Exploring substitutions in a minibinder against restriction endonuclease subunit S

The target was restriction endonuclease subunit S from Thiolapillus sp., or possibly one domain of it. Its binding site was a hydrophobic, largely helical surface, bordered by a loop near the N-terminus and a cluster of polar and acidic side chains.

Target sequence: RMSGKEAKAVVPKLRFPEFREAGAWEEKEVGEIFKVTRGEVLSMRLVSDMPSETTPYPVYSSQTKNNGLSGYYSDFLYENAITWTTDGANAGDVNYRPGKFYCTNVCGVLINNDGYANVFIAELLNTITRKHVSYIGNPKLMNGVMAKIKIILPPLPEQQKIAHCLSSLDEVIGLQAKKVQALKQHK

Starting sequence of the 64-residue minibinder: MVNISKLSDEQLLKFVRKNKKNPDFVIFLSVIIEAQGGDVDEFLEFIESDDDDDFRRFRRRFRR

The two are predicted to dock like this:
Amino acid sequence: RMSGKEAKAVVPKLRFPEFREAGAWEEKEVGEIFKVTRGEVLSMRLVSDMPSETTPYPVYSSQTKNNGLSGYYSDFLYENAITWTTDGANAGDVNYRPGKFYCTNVCGVLINNDGYANVFIAELLNTITRKHVSYIGNPKLMNGVMAKIKIILPPLPEQQKIAHCLSSLDEVIGLQAKKVQALKQHK
Amino acid sequence: MVNISKLSDEQLLKFVRKNKKNPDFVIFLSVIIEAQGGDVDEFLEFIESDDDDDFRRFRRRFRR
């Protein structure tokens, strides 16, 4: 009777009109959807502070500032994927990473080339992962634990619509922030 | 990109109040709330009332 799978697998109360007949959202494990992998060790001496033609690829690590952006590098490991911080104070932090990027070995990586690696899924996971971080010793959210996290999600076309709406709102908020900053500089 | 899950209560309140007349926004955020197991009725109640008490009730459940 309690909040079992049936309570989490229901048709959402509100839905975009084109998805009214799409059926219930389904519960899946992260490992059923994604290849769960990891970044690679990289010496920070090899990482440039600014992008250039020779170092165009962002490097992500575990820091809280700049959503983990540590600099730029000459090579990449992944493309259009989700990362999370596996170790440290920021363990469980989840971000969608568009384009080609490198990430260090304190980042886990969720790979899916069919469209499940998107900003909506990253936002959803980012609201869930803290409950799964182990705080015994150094905080950790390891690959095996991430792979077993259960999420309830819509069909892929609906995810793409939601992700598009997120991107459109981000543009509006970004433009307003630039406008406020420009007005302050005039004074 | 805006990470809605990382917004402070003040930022989210301002964002929702600014966009509450946009049906796509209302649908979008209710969908996120549903995915987290949150209470969509409390969210809709806040949207209709624009009352700080309703926001605080909704936010206690959604902040996760």

All structures and outcomes were computed, not measured, with each effect inferred by comparing predicted interfaces. Each design was built on and compared with the best so far, called the template. Below, substituted residues always belong to the binder, and the residues they touch belong to the target.

The first design had phenylalanine in place of Asp24, which rested against the target's Phe16, and threonine in place of Val40, which touched its Lys13. What the pair did to predicted binding was weaken it. The binder could no longer be placed reliably. Both positions faced the target's N-terminal loop, so the fit there may have suffered.

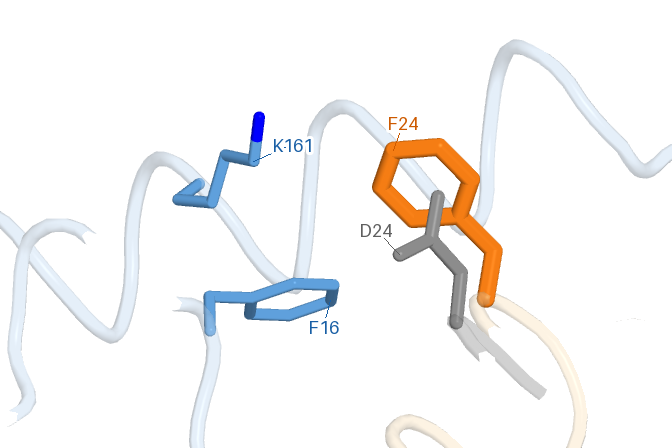
Phenylalanine in place of Asp24, with the old side chain gray, the new one orange, and target residues Phe16 and Lys161 blue. These views use one predicted model apiece and draw its polar contacts as dashes; the text goes by what most predictions agree on, which may be fewer bonds.

Next came methionine in place of Phe25, which lay against Leu169, and lysine in place of Arg64, which grazed Thr127. This binder was predicted to be about on par with the template, which was kept. Neither new residue held a steady contact, suggesting that the two original contacts were dispensable in this setting.

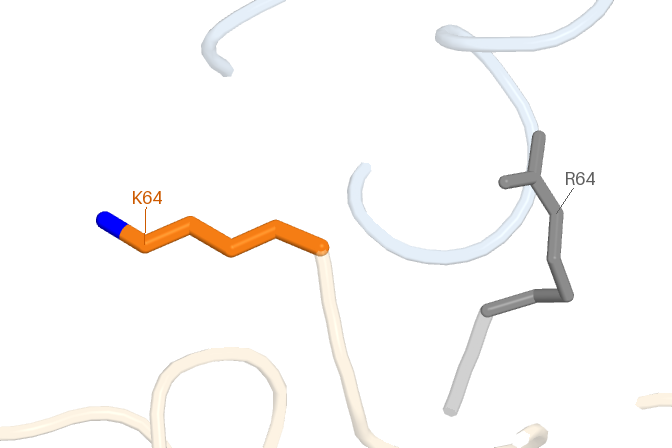
Lysine in place of Arg64, with the old binder laid onto the new pose and no target residue near enough to draw.

Another design put alanine in place of Val2, which touched Ile173, and glycine in place of Glu34, which met Pro12 and hydrogen-bonded to the backbone of Lys13. The expected effect was weaker binding. No dependable pose emerged. Glycine cannot make that side-chain bond and tends to loosen helices, though the smaller residue at position 2 may also have mattered.

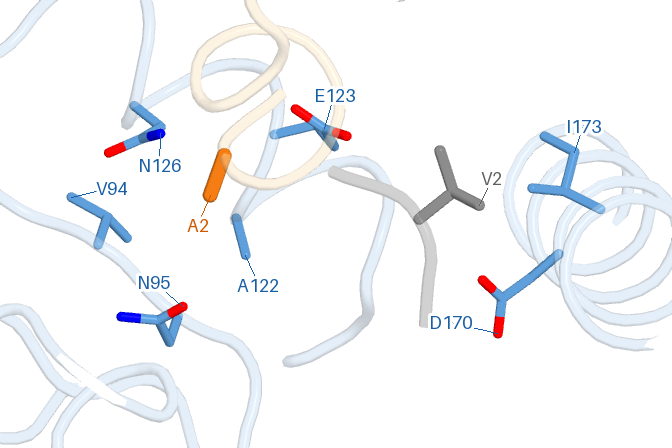
Alanine in place of Val2, laid onto the earlier pose, with target residues including Asp170 and Ile173.

Glutamate in place of Asn3 was then paired with arginine in place of Ile4. Asn3 had brushed Asn67, Asn95 and Glu123, while Ile4 sat against Leu166 and made a backbone hydrogen bond to Glu123. Modelled binding strength seemed lower than the template's. The pose was uncertain, but a charged arginine would plausibly be a poor partner for the target's leucine.

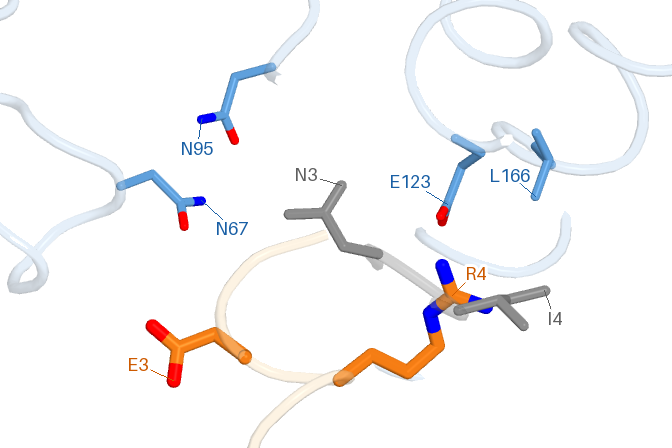
Arginine in place of Ile4 and glutamate in place of Asn3, laid onto the earlier pose beside target Asn67, Asn95, Glu123 and Leu166.

In the binder's second helix, methionine went in place of Phe28, which contacted Ile162, Leu166 and Leu169, and serine in place of Gln36, which hydrogen-bonded to Thr127. In predicted binding this design was improved, and it became the template. Met28 lay against Cys165, Leu166 and Leu169, and Ser36 kept the bond. The binder's Val-free neighbours also gained contacts: Ile32 with the target's Leu166, and Glu34 with its Trp25. A flexible side chain and a shorter one may together have let the helix settle better.

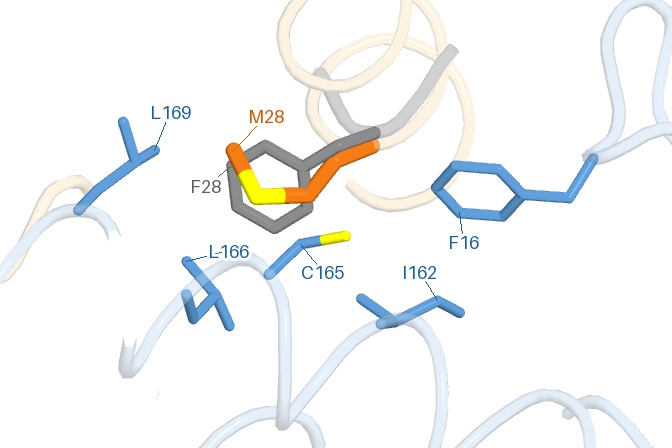
Methionine in place of Phe28, among target Phe16, Ile162, Cys165, Leu166 and Leu169.

The next design had asparagine in place of Phe25, which touched Leu169; histidine in place of Ala35, which touched Trp25 and Leu124; and histidine in place of Leu44, which touched Leu14. What these did to computed binding was weaken it greatly. No reliable pose remained. Three hydrophobic contacts had been handed to more polar residues, and histidine may also have been too large for the alanine's niche.

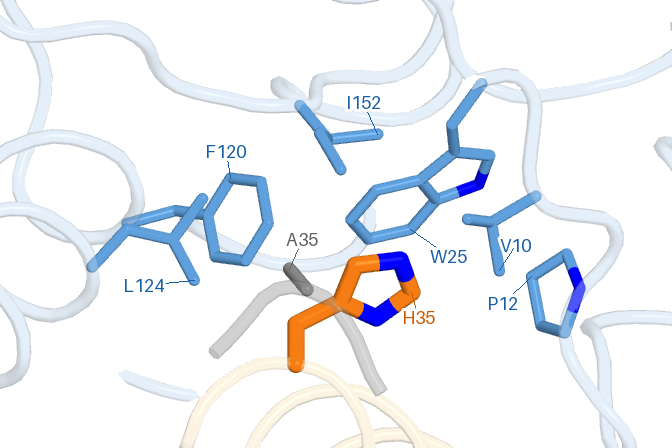
Histidine in place of Ala35, with target residues including Trp25, Phe120 and Leu124.

Then came aspartate in place of Ser5, serine in place of Ile27 and lysine in place of Glu34. Ser5 had hydrogen-bonded to Glu123 and Asn126, Ile27 had leaned on Arg15 and Phe16, and Glu34 had bonded to the Lys13 backbone. This binder was predicted to be far looser than the template. Its placement was unresolved. Possible causes included lost hydrophobic contact and like charges facing the target's Glu123 and Lys13.

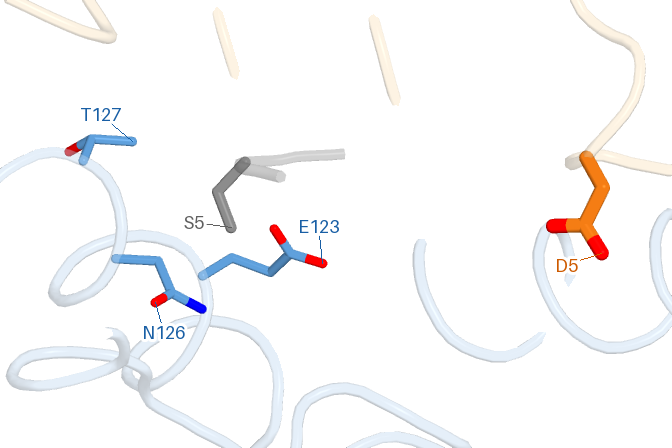
Aspartate in place of Ser5, laid onto the earlier pose near target Glu123, Asn126 and Thr127.

Leucine in place of Phe15, which touched Ile173, was combined with alanine in place of Val31, which touched Trp25 and Ile162. The expected effect was much stronger binding, and this design became the template. Leu15 reached both Leu169 and Ile173, while Ala31 kept the valine's partners. Smaller nonpolar side chains may have fitted more comfortably, although neither substitution was tested alone.

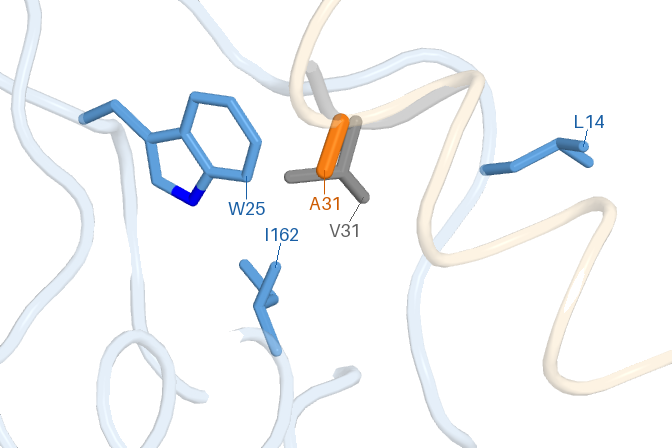
Alanine in place of Val31, beside target Leu14, Trp25 and Ile162.

The following design had glutamine in place of Lys6, which formed a salt bridge with Asp93 and a hydrogen bond with Asn95, and phenylalanine in place of Asp41, which formed a salt bridge with Lys13. Computed binding strength seemed lower than the template's. Gln6 hydrogen-bonded to Asn126, and Phe41 merely rested on Lys13. Losing the original charge pairs may have been the cost, even though the binder's Glu34 now bridged to the target's Lys13.

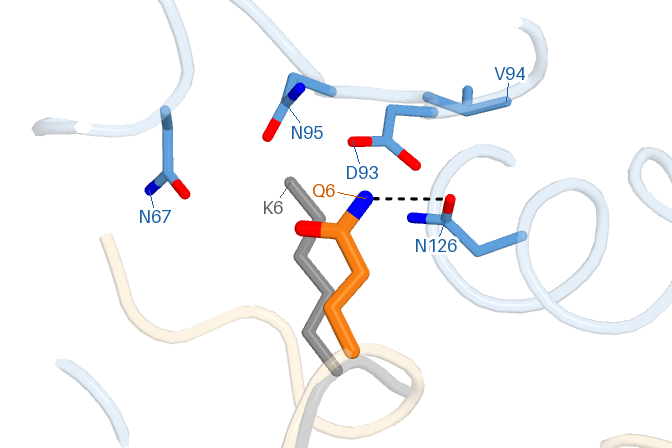
Glutamine in place of Lys6, with target residues including Asp93, Asn95 and Asn126.

Methionine was next put in place of both Phe25, which touched Leu169, and Ser30, which touched Leu14. In predicted binding this design was severely impaired. Met25 met Cys165 and Leu169, and Met30 lay on Leu14, which lost its contact with the binder's Leu44. Since Met25 had been tolerated earlier, crowding at position 30 was the likelier cause, though the template had changed in between.

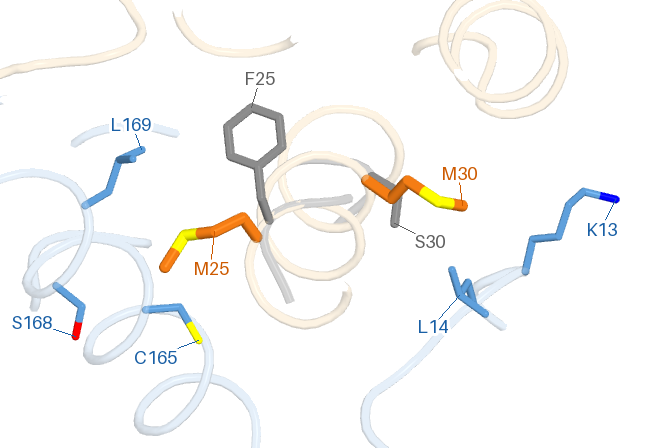
Methionine in place of Phe25 and Ser30, with target residues including Leu14, Cys165 and Leu169.

Another design carried lysine in place of Ile4, histidine in place of Arg63 and tyrosine in place of Arg64. Ile4 had nestled against Leu166 and Leu169, Arg63 had grazed Thr127, and Arg64 had bonded to the Asn126 backbone. What the three did to modelled binding was weaken it sharply. Lys4 left the leucines for a salt bridge with Asp170, the new tail residues made only glancing contacts, and the binder's Ser5 lost its hydrogen bonds to the target's Glu123. As with arginine earlier, a charge at position 4 may have dislodged the binder's opening loop.

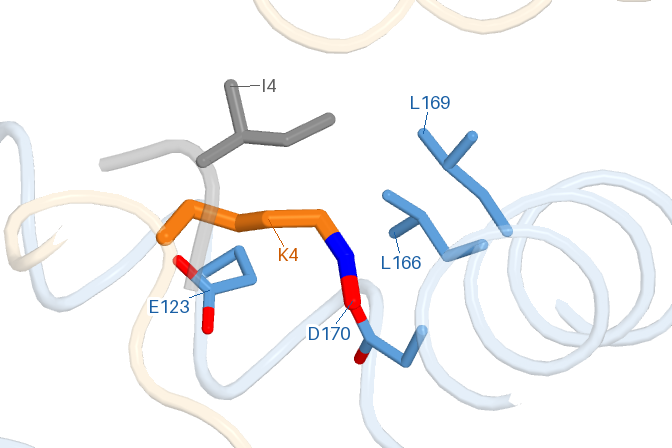
Lysine in place of Ile4, near target Glu123, Leu166, Leu169 and Asp170.

Arginine in place of Ser5 came with serine in place of Lys6 and phenylalanine in place of Leu15. Ser5 had bonded to Glu123 and Asn126, Lys6 to Asp93 and Asn95, and Leu15 had touched Leu169 and Ile173. This binder was predicted to hold far more loosely than the template. The pose shifted: Arg5 only skimmed the polar cluster, Ser6 had no stable partner, and Phe15 met Val172 and Ile173. The binder's Ile4 also lost hold of the target's Glu123 and Leu166. Arginine may have been too bulky to stand in for serine, though the other substitutions could have contributed.

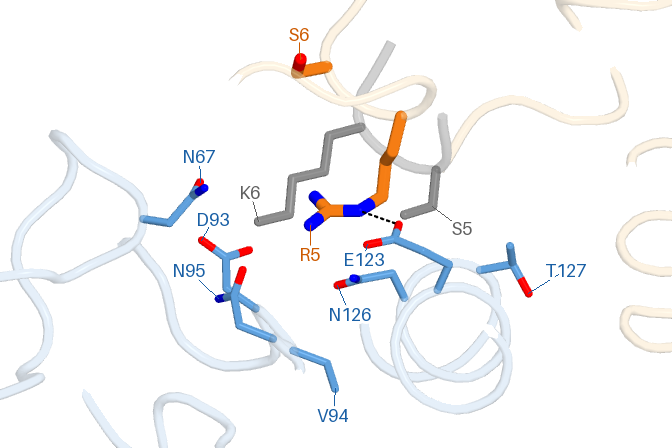
Arginine in place of Ser5 and serine in place of Lys6, with target residues including Asp93, Asn95, Glu123 and Asn126.

The next design had glutamate in place of Lys6, the partner of Asp93 and Asn95; isoleucine in place of Val16, which had no regular target contact; and valine in place of Ile32, which touched Phe120 and Leu166. The expected effect was stronger binding, and this became the template. Ile16 stayed out of contact, Val32 kept both partners, and Glu6 sat near the like-charged Asp93. Those contacts did not explain the gain. The binder's Arg64, however, now formed a salt bridge with the target's Asp93 and a hydrogen bond with its Asn126, which may have compensated.

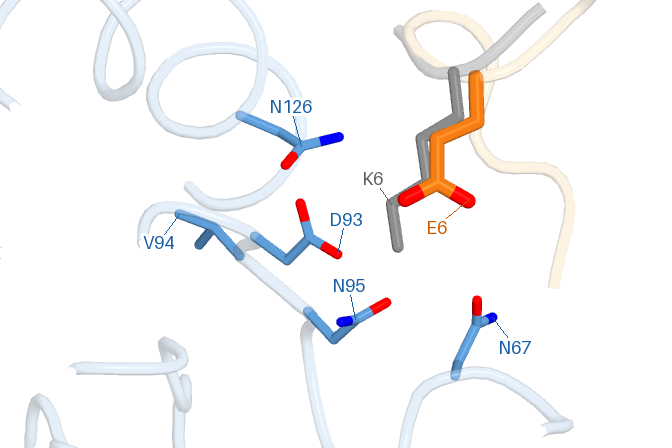
Glutamate in place of Lys6, with target residues including Asp93, Asn95 and Asn126.

Lysine in place of Glu6, which lay near Asp93, was then paired with serine in place of Ala35, which touched Phe120 and Leu124. Predicted binding strength seemed lower than the template's. Lys6 bonded to Asn67, Asn95 and Asp93, while the binder's Arg64 lost its salt bridge. Ser35 kept the alanine's partners, but its hydroxyl probably suited those hydrophobic surroundings poorly.

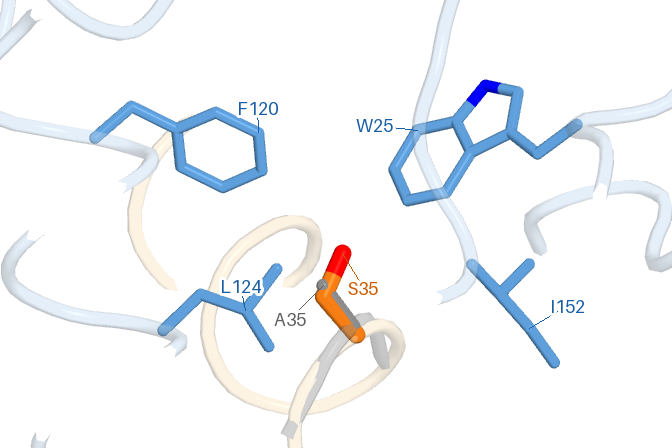
Serine in place of Ala35, among target Trp25, Phe120, Leu124 and Ile152.

Lysine in place of Glu6, the neighbour of Asp93, was also tried with methionine in place of Leu29, which had no consistent target contact. In computed binding this design was essentially unchanged, and the template stayed. Lys6 made the same bonds as in the previous design, and Met29 found no steady partner. This suggested that either charge was acceptable at position 6, and that Ser35 had been the likelier liability.

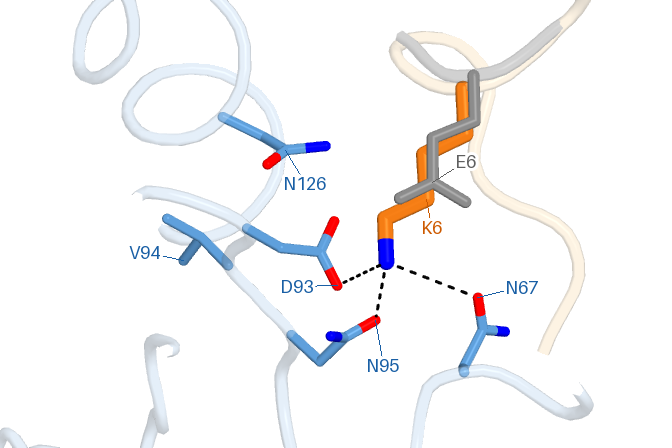
Lysine in place of Glu6, with target residues including Asn67, Asp93 and Asn95.

Serine in place of Asn3, which hydrogen-bonded to Asn95, was combined with isoleucine in place of Val32, which touched Phe120 and Leu166. What they did to predicted binding was leave it about as it was, so the template was retained. Ser3 only brushed Glu123 and Asn126, and Ile32 kept contact with Phe120. Both positions appeared to tolerate conservative changes.

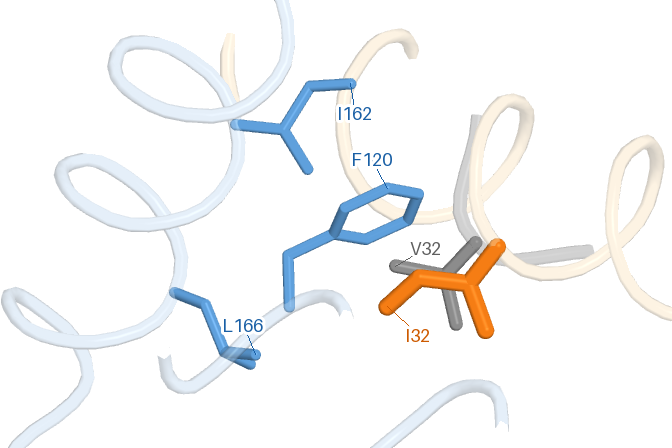
Isoleucine in place of Val32, beside target Phe120, Ile162 and Leu166.

The best design overall was the thirteenth, predicted to bind far better than the start. It carried the new binder residues Glu6, Leu15, Ile16, Met28, Ala31, Val32 and Ser36.

Final sequence: MVNISELSDEQLLKLIRKNKKNPDFVIMLSAVIEASGGDVDEFLEFIESDDDDDFRRFRRRFRR

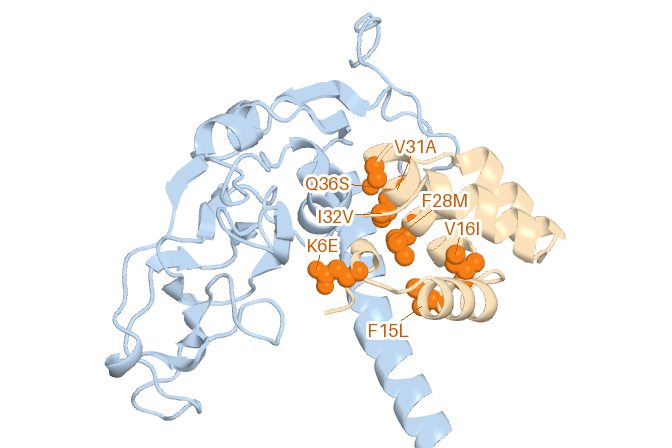
The whole final complex, with the target pale blue, the binder pale orange, and side chains that differ from the start as orange spheres.

Against this target, the predictions favored a binder whose second helix laid compact or flexible nonpolar side chains on the hydrophobic surface: Met28 against Cys165, Leu166 and Leu169, Ala31 against Trp25 and Ile162, valine or isoleucine at 32 against Phe120, and Ala35 against Phe120 and Leu124. The binder's Leu15 extended this contact to the target's Ile173. At the edges, they favored keeping the binder's hydrophobic Ile4 and small, polar Ser5 by the target's Leu166 and Glu123, its Ser36 by Thr127, and its Ile27 and acidic Glu34 and Asp41 along the target's N-terminal loop. Position 6 accepted either charge. The predictions argued against charge at binder positions 4 and 5, bulk at 30, polar or large side chains at 35, and loss of the acids at 34 and 41. Because every design combined substitutions, each of these single-position preferences remained an inference.